The target is a DUF1330 domain-containing protein from Actinomycetota, possibly a single domain of it: MPEPQKPLHLCCLLWAHDDTADALTRYEDTVLDLLAEHGGAVVSRVIGAGHDGTPHEVQILSMADRDALDAYLADPRRVALADERDRTIARTDVFEVDIRTGGTSSL

The starting binder is a nanobody (VHH) of 118 residues: QVQLVESGGGLVQAGGSLRLSCAASGFTESLVPYAWFRRAPGKEREFVAAIKTAEDETFYTDSVKGRFTISRDHAKNTVSLQMNSLRPEDTAVYYCATQHRLTMEVYWGQGTRVTVSA

The predicted pose of the binder on its target:
């Protein structure tokens, strides 16, 4: 069973509609700025070209807990953008992950 | 499957009132915010009002502040929009919307038409 104080870590995969990749990025810029007010943070955010069914964005998010996630999702400033979200984001997959720290990048 | 059903639209004279209702069913325990949007003829759908699922925190677009009130009945899992002092520019199809907290999918109702005559 998870400990009550362990942060909630999420992996979010986002696909744009045709021709909306830039709008998706701008929408995400706007709503991700709200995370800090709800005890959350962007751990990593990467933007791809979306070729061959790959997502346009992959985000690793940290939230203090599930209540913090609920508060972020229910923020009226985020809710007000729901139509923009629907018009720009074709698919979202979200799932809990464990973040492994350390290690080295090498080519 | 989440379903949203709006009701309460109709024809009303300017200065009049209407109360819209949105009933939610399906996996409602995973729905977080509720909102009203509207689409006027020839325009894009625009935000009207929202209510957080927890408590009392509401938000309105500027053109409806002081005239519209969003509220929620937790027992019936319904959201209402009380619209007072209606104006011809409030004429639109009004949509209820919500979002699933885990999949992030946005759900829309079918819409209810409000016509405000001069």
């Amino acid at each position: 069973m998870p400990e009550p104080q362990k942060p909630l870590h999420l992996c979010c995969l986002l696909w744009a509609h045709d021709d909306t990749a830039d709008a998706l990025t701008r929408y995400e810029d706007t709503v991700l700025d709200l995370l800090a007010e709800h005890g959350g943070a962007v751990v990593s955010r990467v933007i791809g070209a979306g070729h061959d069914g790959t997502p346009h964005e992959v985000q690793i998010l940290s939230m203090a807990d599930r209540d913090a996630l609920d508060a972020y999702l229910a923020d009226p400033r985020r809710v007000a953008l729901a139509d923009e979200r629907d018009r720009t984001i074709a698919r979202t997959d979200v799932f809990e992950v464990d973040i492994r720290t350390g290690g080295t990048s090498s080519l | 499957q989440v379903q949203l059903v709006e009701s309460g639209g109709g024809l009303v004279q300017a200065g009049g009132s209407l109360r819209l209702s949105c009933a939610a069913s399906g996996f409602t325990e995973s729905l977080v915010p509720y909102a009203w949007f509207r689409r006027a003829p020839g325009k894009e759908r625009e935000f009207v009002a929202a209510i957080k699922t927890a408590e009392d925190e509401t938000f309105y677009t500027d053109s409806v502040k002081g005239r519209f009130t969003i509220s929620r009945d937790h027992a019936k899992n319904t959201v209402s929009l009380q619209m007072n002092s209606l104006r011809p520019e409030d004429t639109a199809v009004y949509y209820c919307a919500t979002q699933h907290r885990l999949t992030m999918e946005v759900y829309w109702g079918q819409g209810t038409r409000v016509t405000v005559s001069a």

The site is mostly helical. It offers a nonpolar surface of Leu69, Leu73, Ala74, Pro76, Val79, Ala80 and Ala82, interspersed with charged residues such as Asp70, Arg78, Asp83 and Arg85, while the target's strands add Thr92 and Val94. The nanobody meets it with both its framework and its three CDR loops. Numbering runs sequentially along each chain and follows no antibody scheme.

All structures and binding changes here are computed predictions, with nothing measured in the lab. Each candidate makes one swap in the reference, the best design so far, and is compared with it.

## Candidate 1: F59Y

The binder's Phe59, in CDR2, rests against target Pro76. Swapping it for tyrosine is predicted to be tolerated, with no gain, so the starting design remains the reference. Tyr59 keeps the proline contact, which suggests that the shared ring does the work and the hydroxyl adds little.

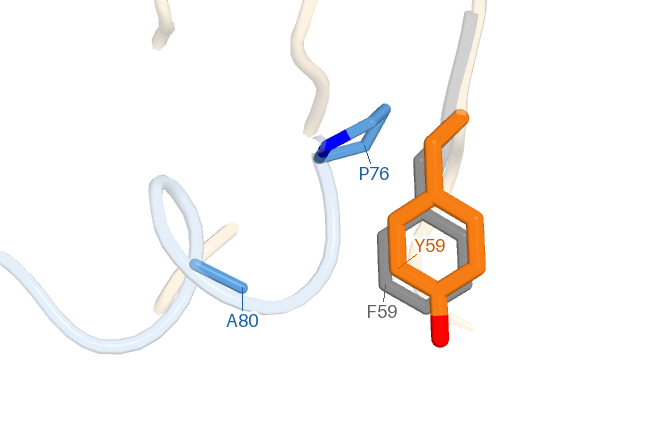
F59Y beside target Pro76 and Ala80, with the old side chain in gray, the new one in orange and target residues in blue. Throughout, dashed lines are the polar contacts of just the one model drawn; a bond that most other predictions lack is treated as absent in the text.

## Candidate 2: R101N

In CDR3, the binder's Arg101 forms a salt bridge with target Asp70. With the shorter, neutral asparagine, predicted binding is essentially unchanged, and arginine stays. Asn101 hydrogen-bonds to Asp70, while a backbone hydrogen bond between binder Met104 and target Arg85 disappears. A neutral polar partner seems able to stand in for the charge pair.

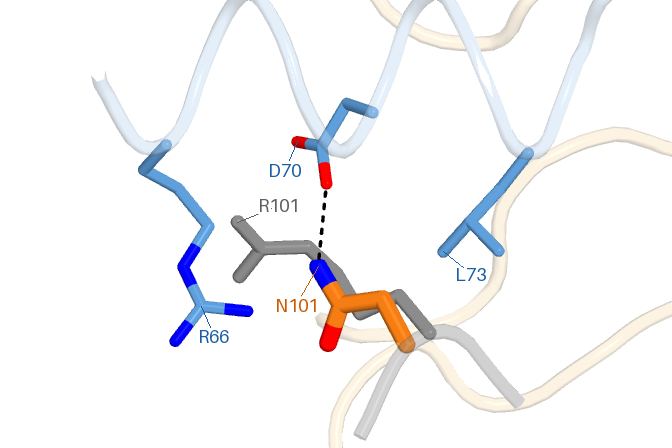
R101N with target Arg66, Asp70 and Leu73.

## Candidate 3: V106I

Val106 in the binder's CDR3 only grazes target Ala82 and Arg85, and isoleucine lengthens it by one carbon. This candidate ranks far higher and becomes the reference. Ile106 settles against Ala82, Arg85 and Asp86 of the target. The added carbon probably fills a gap that valine leaves open. Even charged residues can support such packing, through the hydrocarbon parts of their side chains.

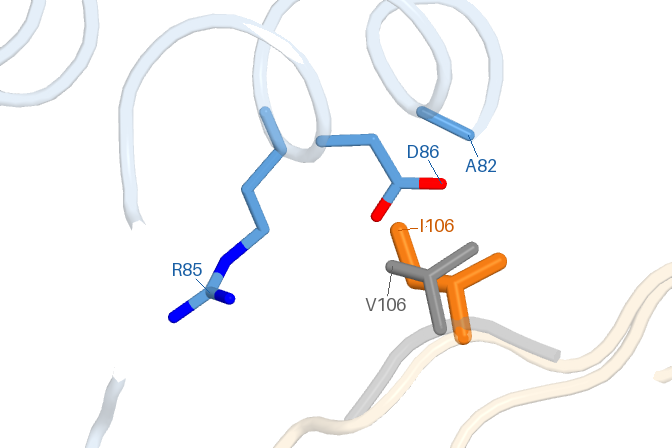
V106I with target Ala82, Arg85 and Asp86.

## Candidate 4: P33W

The binder's Pro33, in CDR1, lies against target Ala74 and Val79. Tryptophan in its place is computed to be favorable and is carried forward along with Ile106.

Trp33 keeps the proline's contacts, reaches target Ala82 and hydrogen-bonds to the backbone of target Leu73. The likely advantage is a broad ring that covers small nonpolar residues and also carries an NH donor, which proline lacks.

Shifts elsewhere may contribute too. Binder Glu44 gains a salt bridge with target Arg87, and binder Met104 trades packing against target Arg85 for Val94. The framework's Phe37 and Phe47 lose touch with target Val79 and Pro76, respectively.

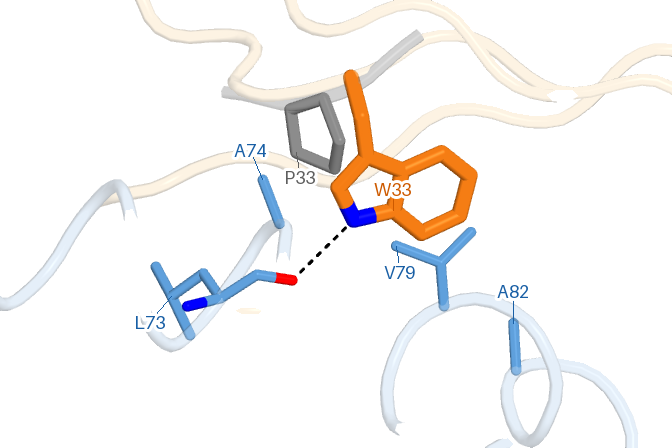
P33W with target Leu73, Ala74, Val79 and Ala82.

## Candidate 5: F59Y

Tyrosine again replaces binder Phe59, which still sits on target Pro76, this time with Trp33 and Ile106 present. The candidate ranks about level with the reference and is not adopted. Tyr59 meets the proline as before, so the hydroxyl appears dispensable in either background.

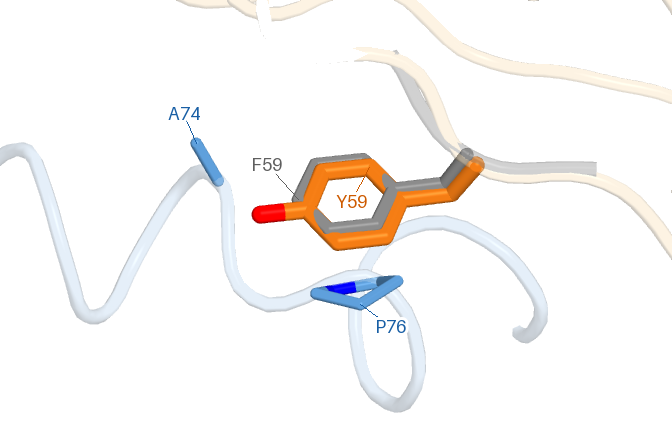
F59Y with target Ala74 and Pro76.

## Candidate 6: K52W

Lys52, in the binder's CDR2, leans on target Ala74. Exchanging it for tryptophan is predicted to be severely damaging, and lysine is retained. The variant cannot be placed on the target with confidence, so its contacts are unknown. One possibility is that a rigid, bulky ring does not fit where a slender, flexible lysine does.

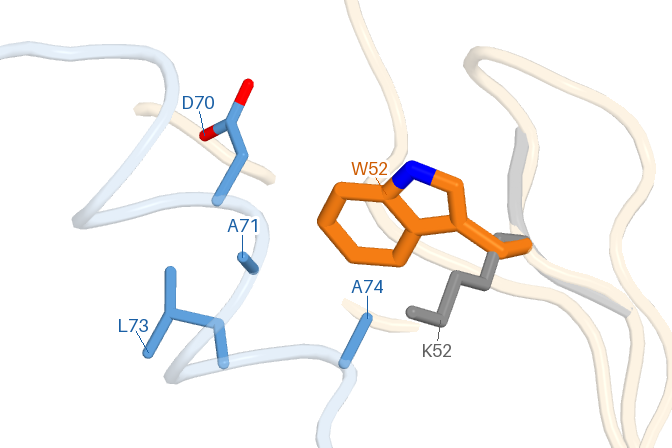
K52W laid onto the reference's pose, with target Asp70, Ala71, Leu73 and Ala74.

## Candidate 7: F59K

This swap replaces the ring of binder Phe59, which covers target Pro76, with a positively charged chain. Predicted affinity falls, and the reference stands. Lys59 still reaches Pro76, so the loss is not simply a missing contact. A flat aromatic face may suit the proline ring better than a flexible, charged side chain does.

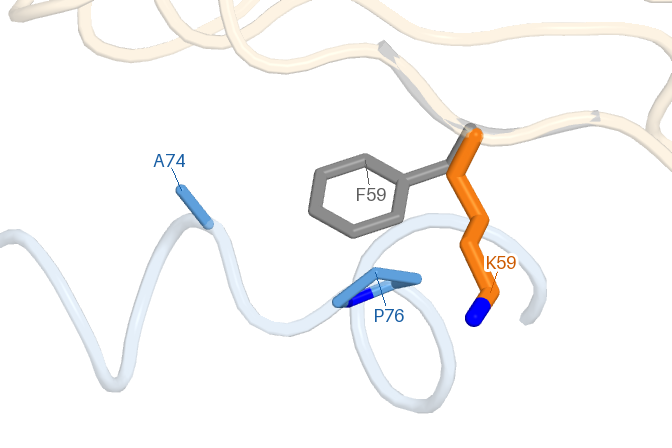
F59K near target Ala74 and Pro76.

## Candidate 8: F59M

Methionine, flexible but nonpolar, takes the place of binder Phe59 against target Pro76. The candidate ranks lower and is set aside. Met59 also maintains the proline contact. Since an uncharged chain loses ground too, the missing ring is a likelier common cause than lysine's charge.

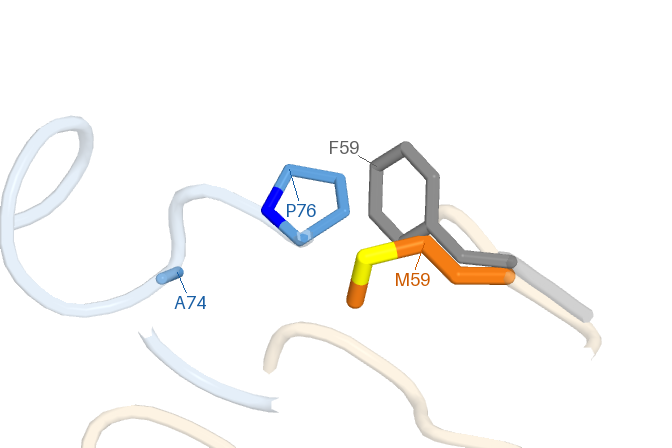
F59M alongside target Ala74 and Pro76.

## Candidate 9: F59H

Here binder Phe59, the partner of target Pro76, becomes histidine, a smaller and more polar aromatic residue. Predicted binding holds steady, and phenylalanine stays. His59 lies against the proline as well. With phenylalanine, tyrosine and histidine about equal, and lysine and methionine behind, ring shape appears to matter more here than hydrophobicity.

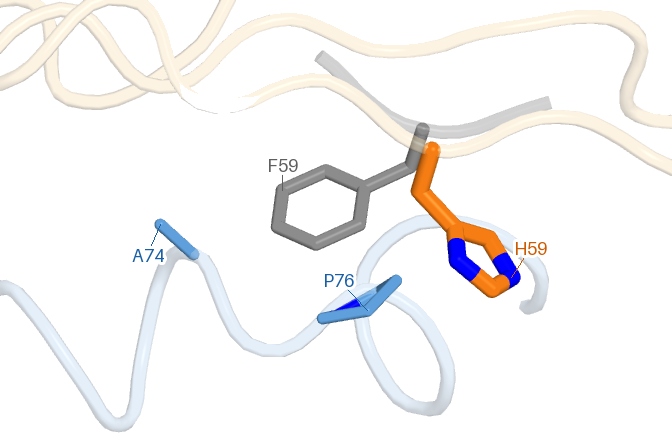
F59H with target Ala74 and Pro76.

## Candidate 10: T103L

Thr103 in the binder's CDR3 makes only glancing contact with target Thr92. A swap to the larger, nonpolar leucine is computed to be neutral and is not kept. Leu103 is just as marginal a neighbor of Thr92, so its extra hydrophobic surface probably finds nothing to cover.

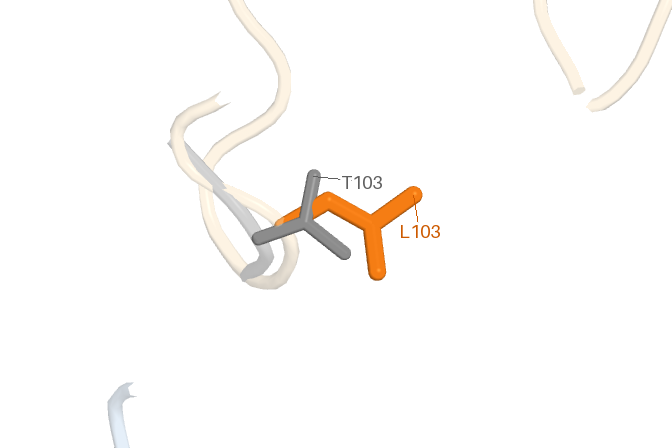
T103L, with no target residue close enough to be drawn.

## Candidate 11: T103V

Valine preserves the branched shape of binder Thr103, at the fringe of target Thr92, but has a methyl in place of the hydroxyl. The ranking hardly moves, leaving the reference as it is. Val103 likewise just brushes Thr92, suggesting that the hydroxyl has no important role at the interface.

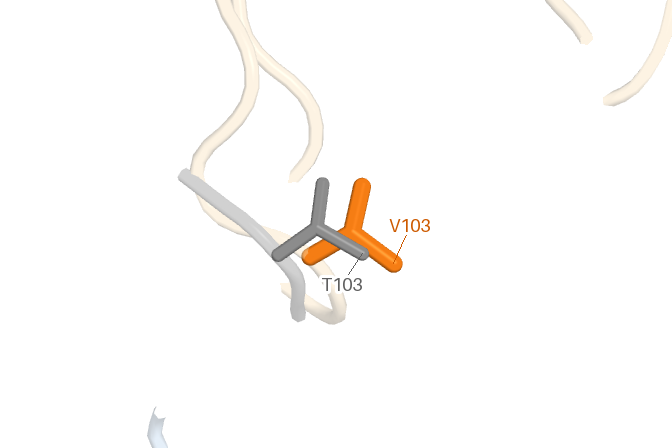
T103V, with no target residue near enough to appear.

## Candidate 12: M104F

The binder's Met104, in CDR3, touches target Leu73, Thr92 and Val94 and has a backbone hydrogen bond with target Arg85. With phenylalanine here, predicted affinity rises, and the swap joins Trp33 and Ile106 in the reference.

Phe104 nestles against Leu69, Leu73 and Val94 of the target, giving up the Thr92 contact and the hydrogen bond. A rigid ring plausibly fills this hydrophobic patch between helix and strand well enough to outweigh those losses.

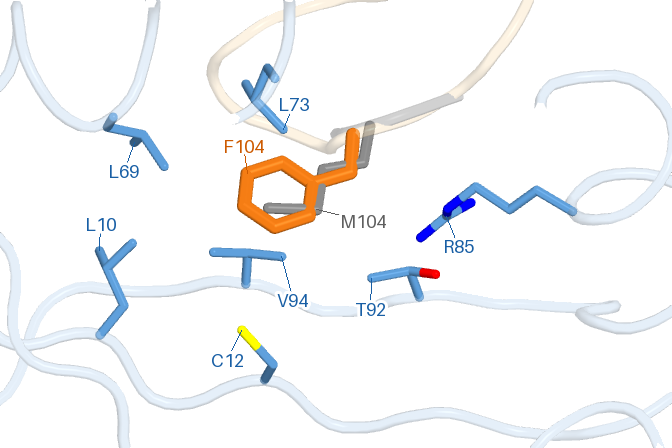
M104F among target residues including Leu69, Leu73, Arg85, Thr92 and Val94.

## Candidate 13: T103G

Binder Thr103 now skims both Thr92 and Val94 of the target, and glycine removes its side chain altogether. The swap is predicted to be tolerated but is not carried forward. Gly103 remains at the edge of the same residues, while binder Arg101 picks up packing against target Leu69 and Leu73. The loop seems able to adjust with no net cost or benefit.

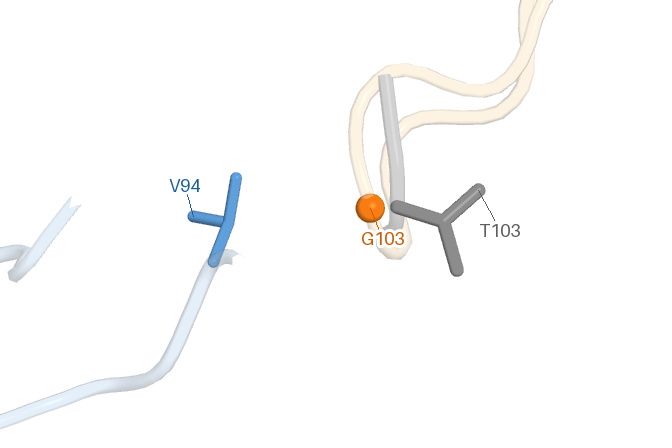
T103G near target Val94.

## Candidate 14: V32Y

In CDR1, the binder's Val32 fits against target Asp70 and Leu73. The much larger tyrosine is computed to be unfavorable, so valine remains.

Tyr32 touches Asp70 and hydrogen-bonds to it, but no longer meets Leu73. Binder Phe47 and Phe59 also lose the contact that each has with target Val79 in the current reference. The ring may nudge the nanobody out of position, sacrificing nonpolar packing that a new hydrogen bond does not repay.

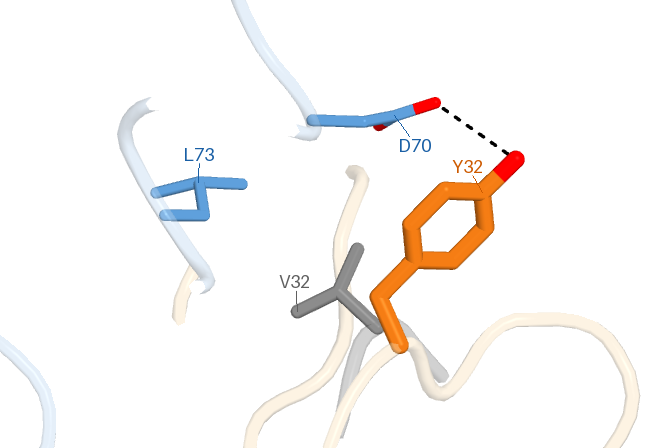
V32Y with target Asp70 and Leu73.

## Candidate 15: T103S

Serine trims a methyl from binder Thr103, which is only lightly in touch with target Thr92 and Val94. Predicted binding is about the same, and threonine is retained. Ser103 stays peripheral, although binder Val32 gains contact with target Ala74 and binder Arg101 with target Leu73. The similar results for leucine, valine, glycine and serine imply that this side chain contributes little.

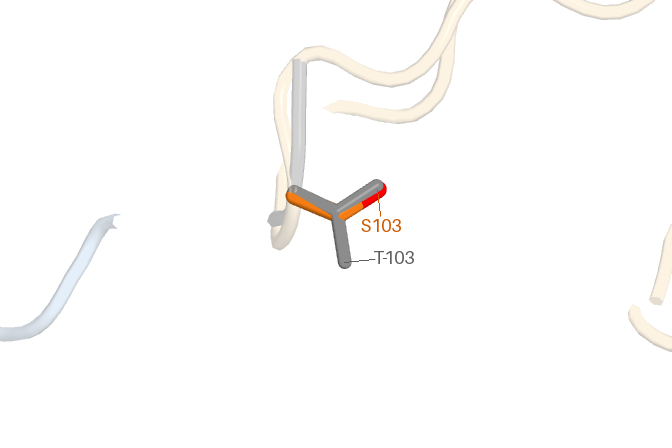
T103S, with no target residue within drawing range.

## Candidate 16: I106W

In the current reference, binder Ile106 sits against target Ala82 and Arg85. Enlarging it to tryptophan reduces predicted binding, and isoleucine stays.

Trp106 contacts the same residues, and binder Trp108 gains packing against target Asp86. However, binder Trp33 parts from target Ala82, and binder Phe59 from target Val79. The space appears limited: valine underfills it, isoleucine fits, and tryptophan disturbs the surrounding contacts.

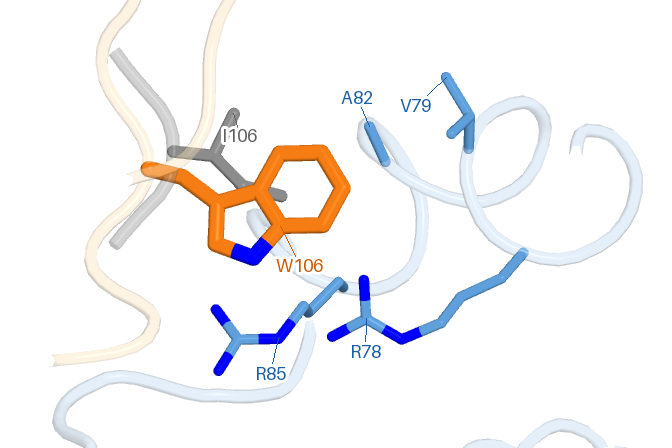
I106W with target Arg78, Val79, Ala82 and Arg85.

## Candidate 17: Q99E

Gln99 in the binder's CDR3 hydrogen-bonds to target Arg78, and glutamate offers nearly the same shape with a negative charge. The candidate ranks alongside the reference and does not replace it. Glu99 forms a salt bridge with Arg78, while binder Phe47 loses contact with target Val79. That loss, or the cost of stripping water from a charged group, may cancel the added attraction.

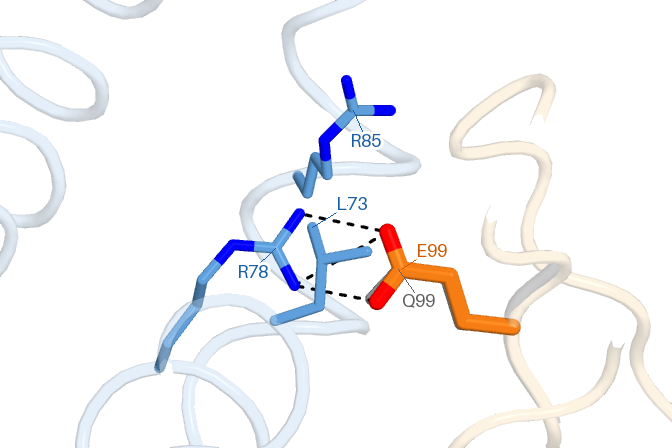
Q99E with target Leu73, Arg78 and Arg85.

## What the target wants from a binder

The best design overall combines V106I, P33W and M104F. It ranks far higher than the start, and its interface is predicted with confidence.

Its sequence is: QVQLVESGGGLVQAGGSLRLSCAASGFTESLVWYAWFRRAPGKEREFVAAIKTAEDETFYTDSVKGRFTISRDHAKNTVSLQMNSLRPEDTAVYYCATQHRLTFEIYWGQGTRVTVSA

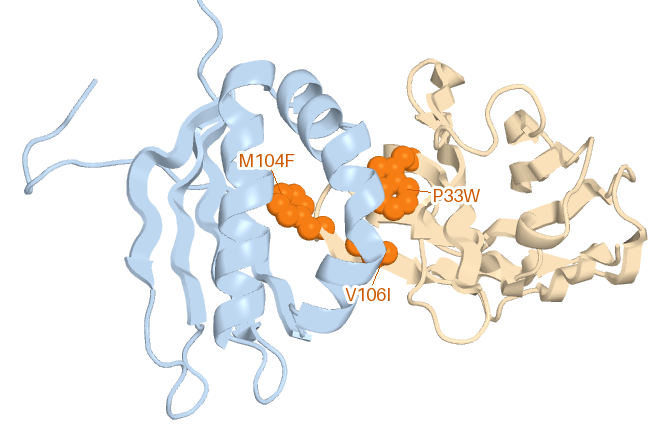
The whole final complex, with the target in pale blue, the binder in pale orange and the side chains that differ from the start as orange spheres.

The predictions favor closely fitted nonpolar side chains at three binder positions. Isoleucine at 106 gives the largest step, apparently by matching the space beside target Ala82 and Arg85. Tryptophan at 33 spans target Ala74, Val79 and Ala82 and hydrogen-bonds to the backbone of Leu73. Phenylalanine at 104 occupies the target's Leu69, Leu73 and Val94 patch. In addition, binder position 59 does best with an aromatic ring over target Pro76, whether phenylalanine, tyrosine or histidine.

Polar partners accompany this packing, with binder position 101 facing target Asp70 and position 99 facing target Arg78. At both, a hydrogen bond ranks about as well as a salt bridge. Binder position 103 accepts every replacement tried. In the framework, Phe37, Phe47 and Trp108 cover the target's stretch from Val79 to Asp83, and Glu44 and Arg45 pair with target Arg87 and Asp83, although no swap tests their importance.

The predictions disfavor flexible chains such as lysine or methionine at binder position 59. They also disfavor large rings where a slimmer residue already seems to fit: tyrosine at 32, tryptophan at 106 and, most strongly, tryptophan at 52. Added bulk is expected to help only where the target has room for it.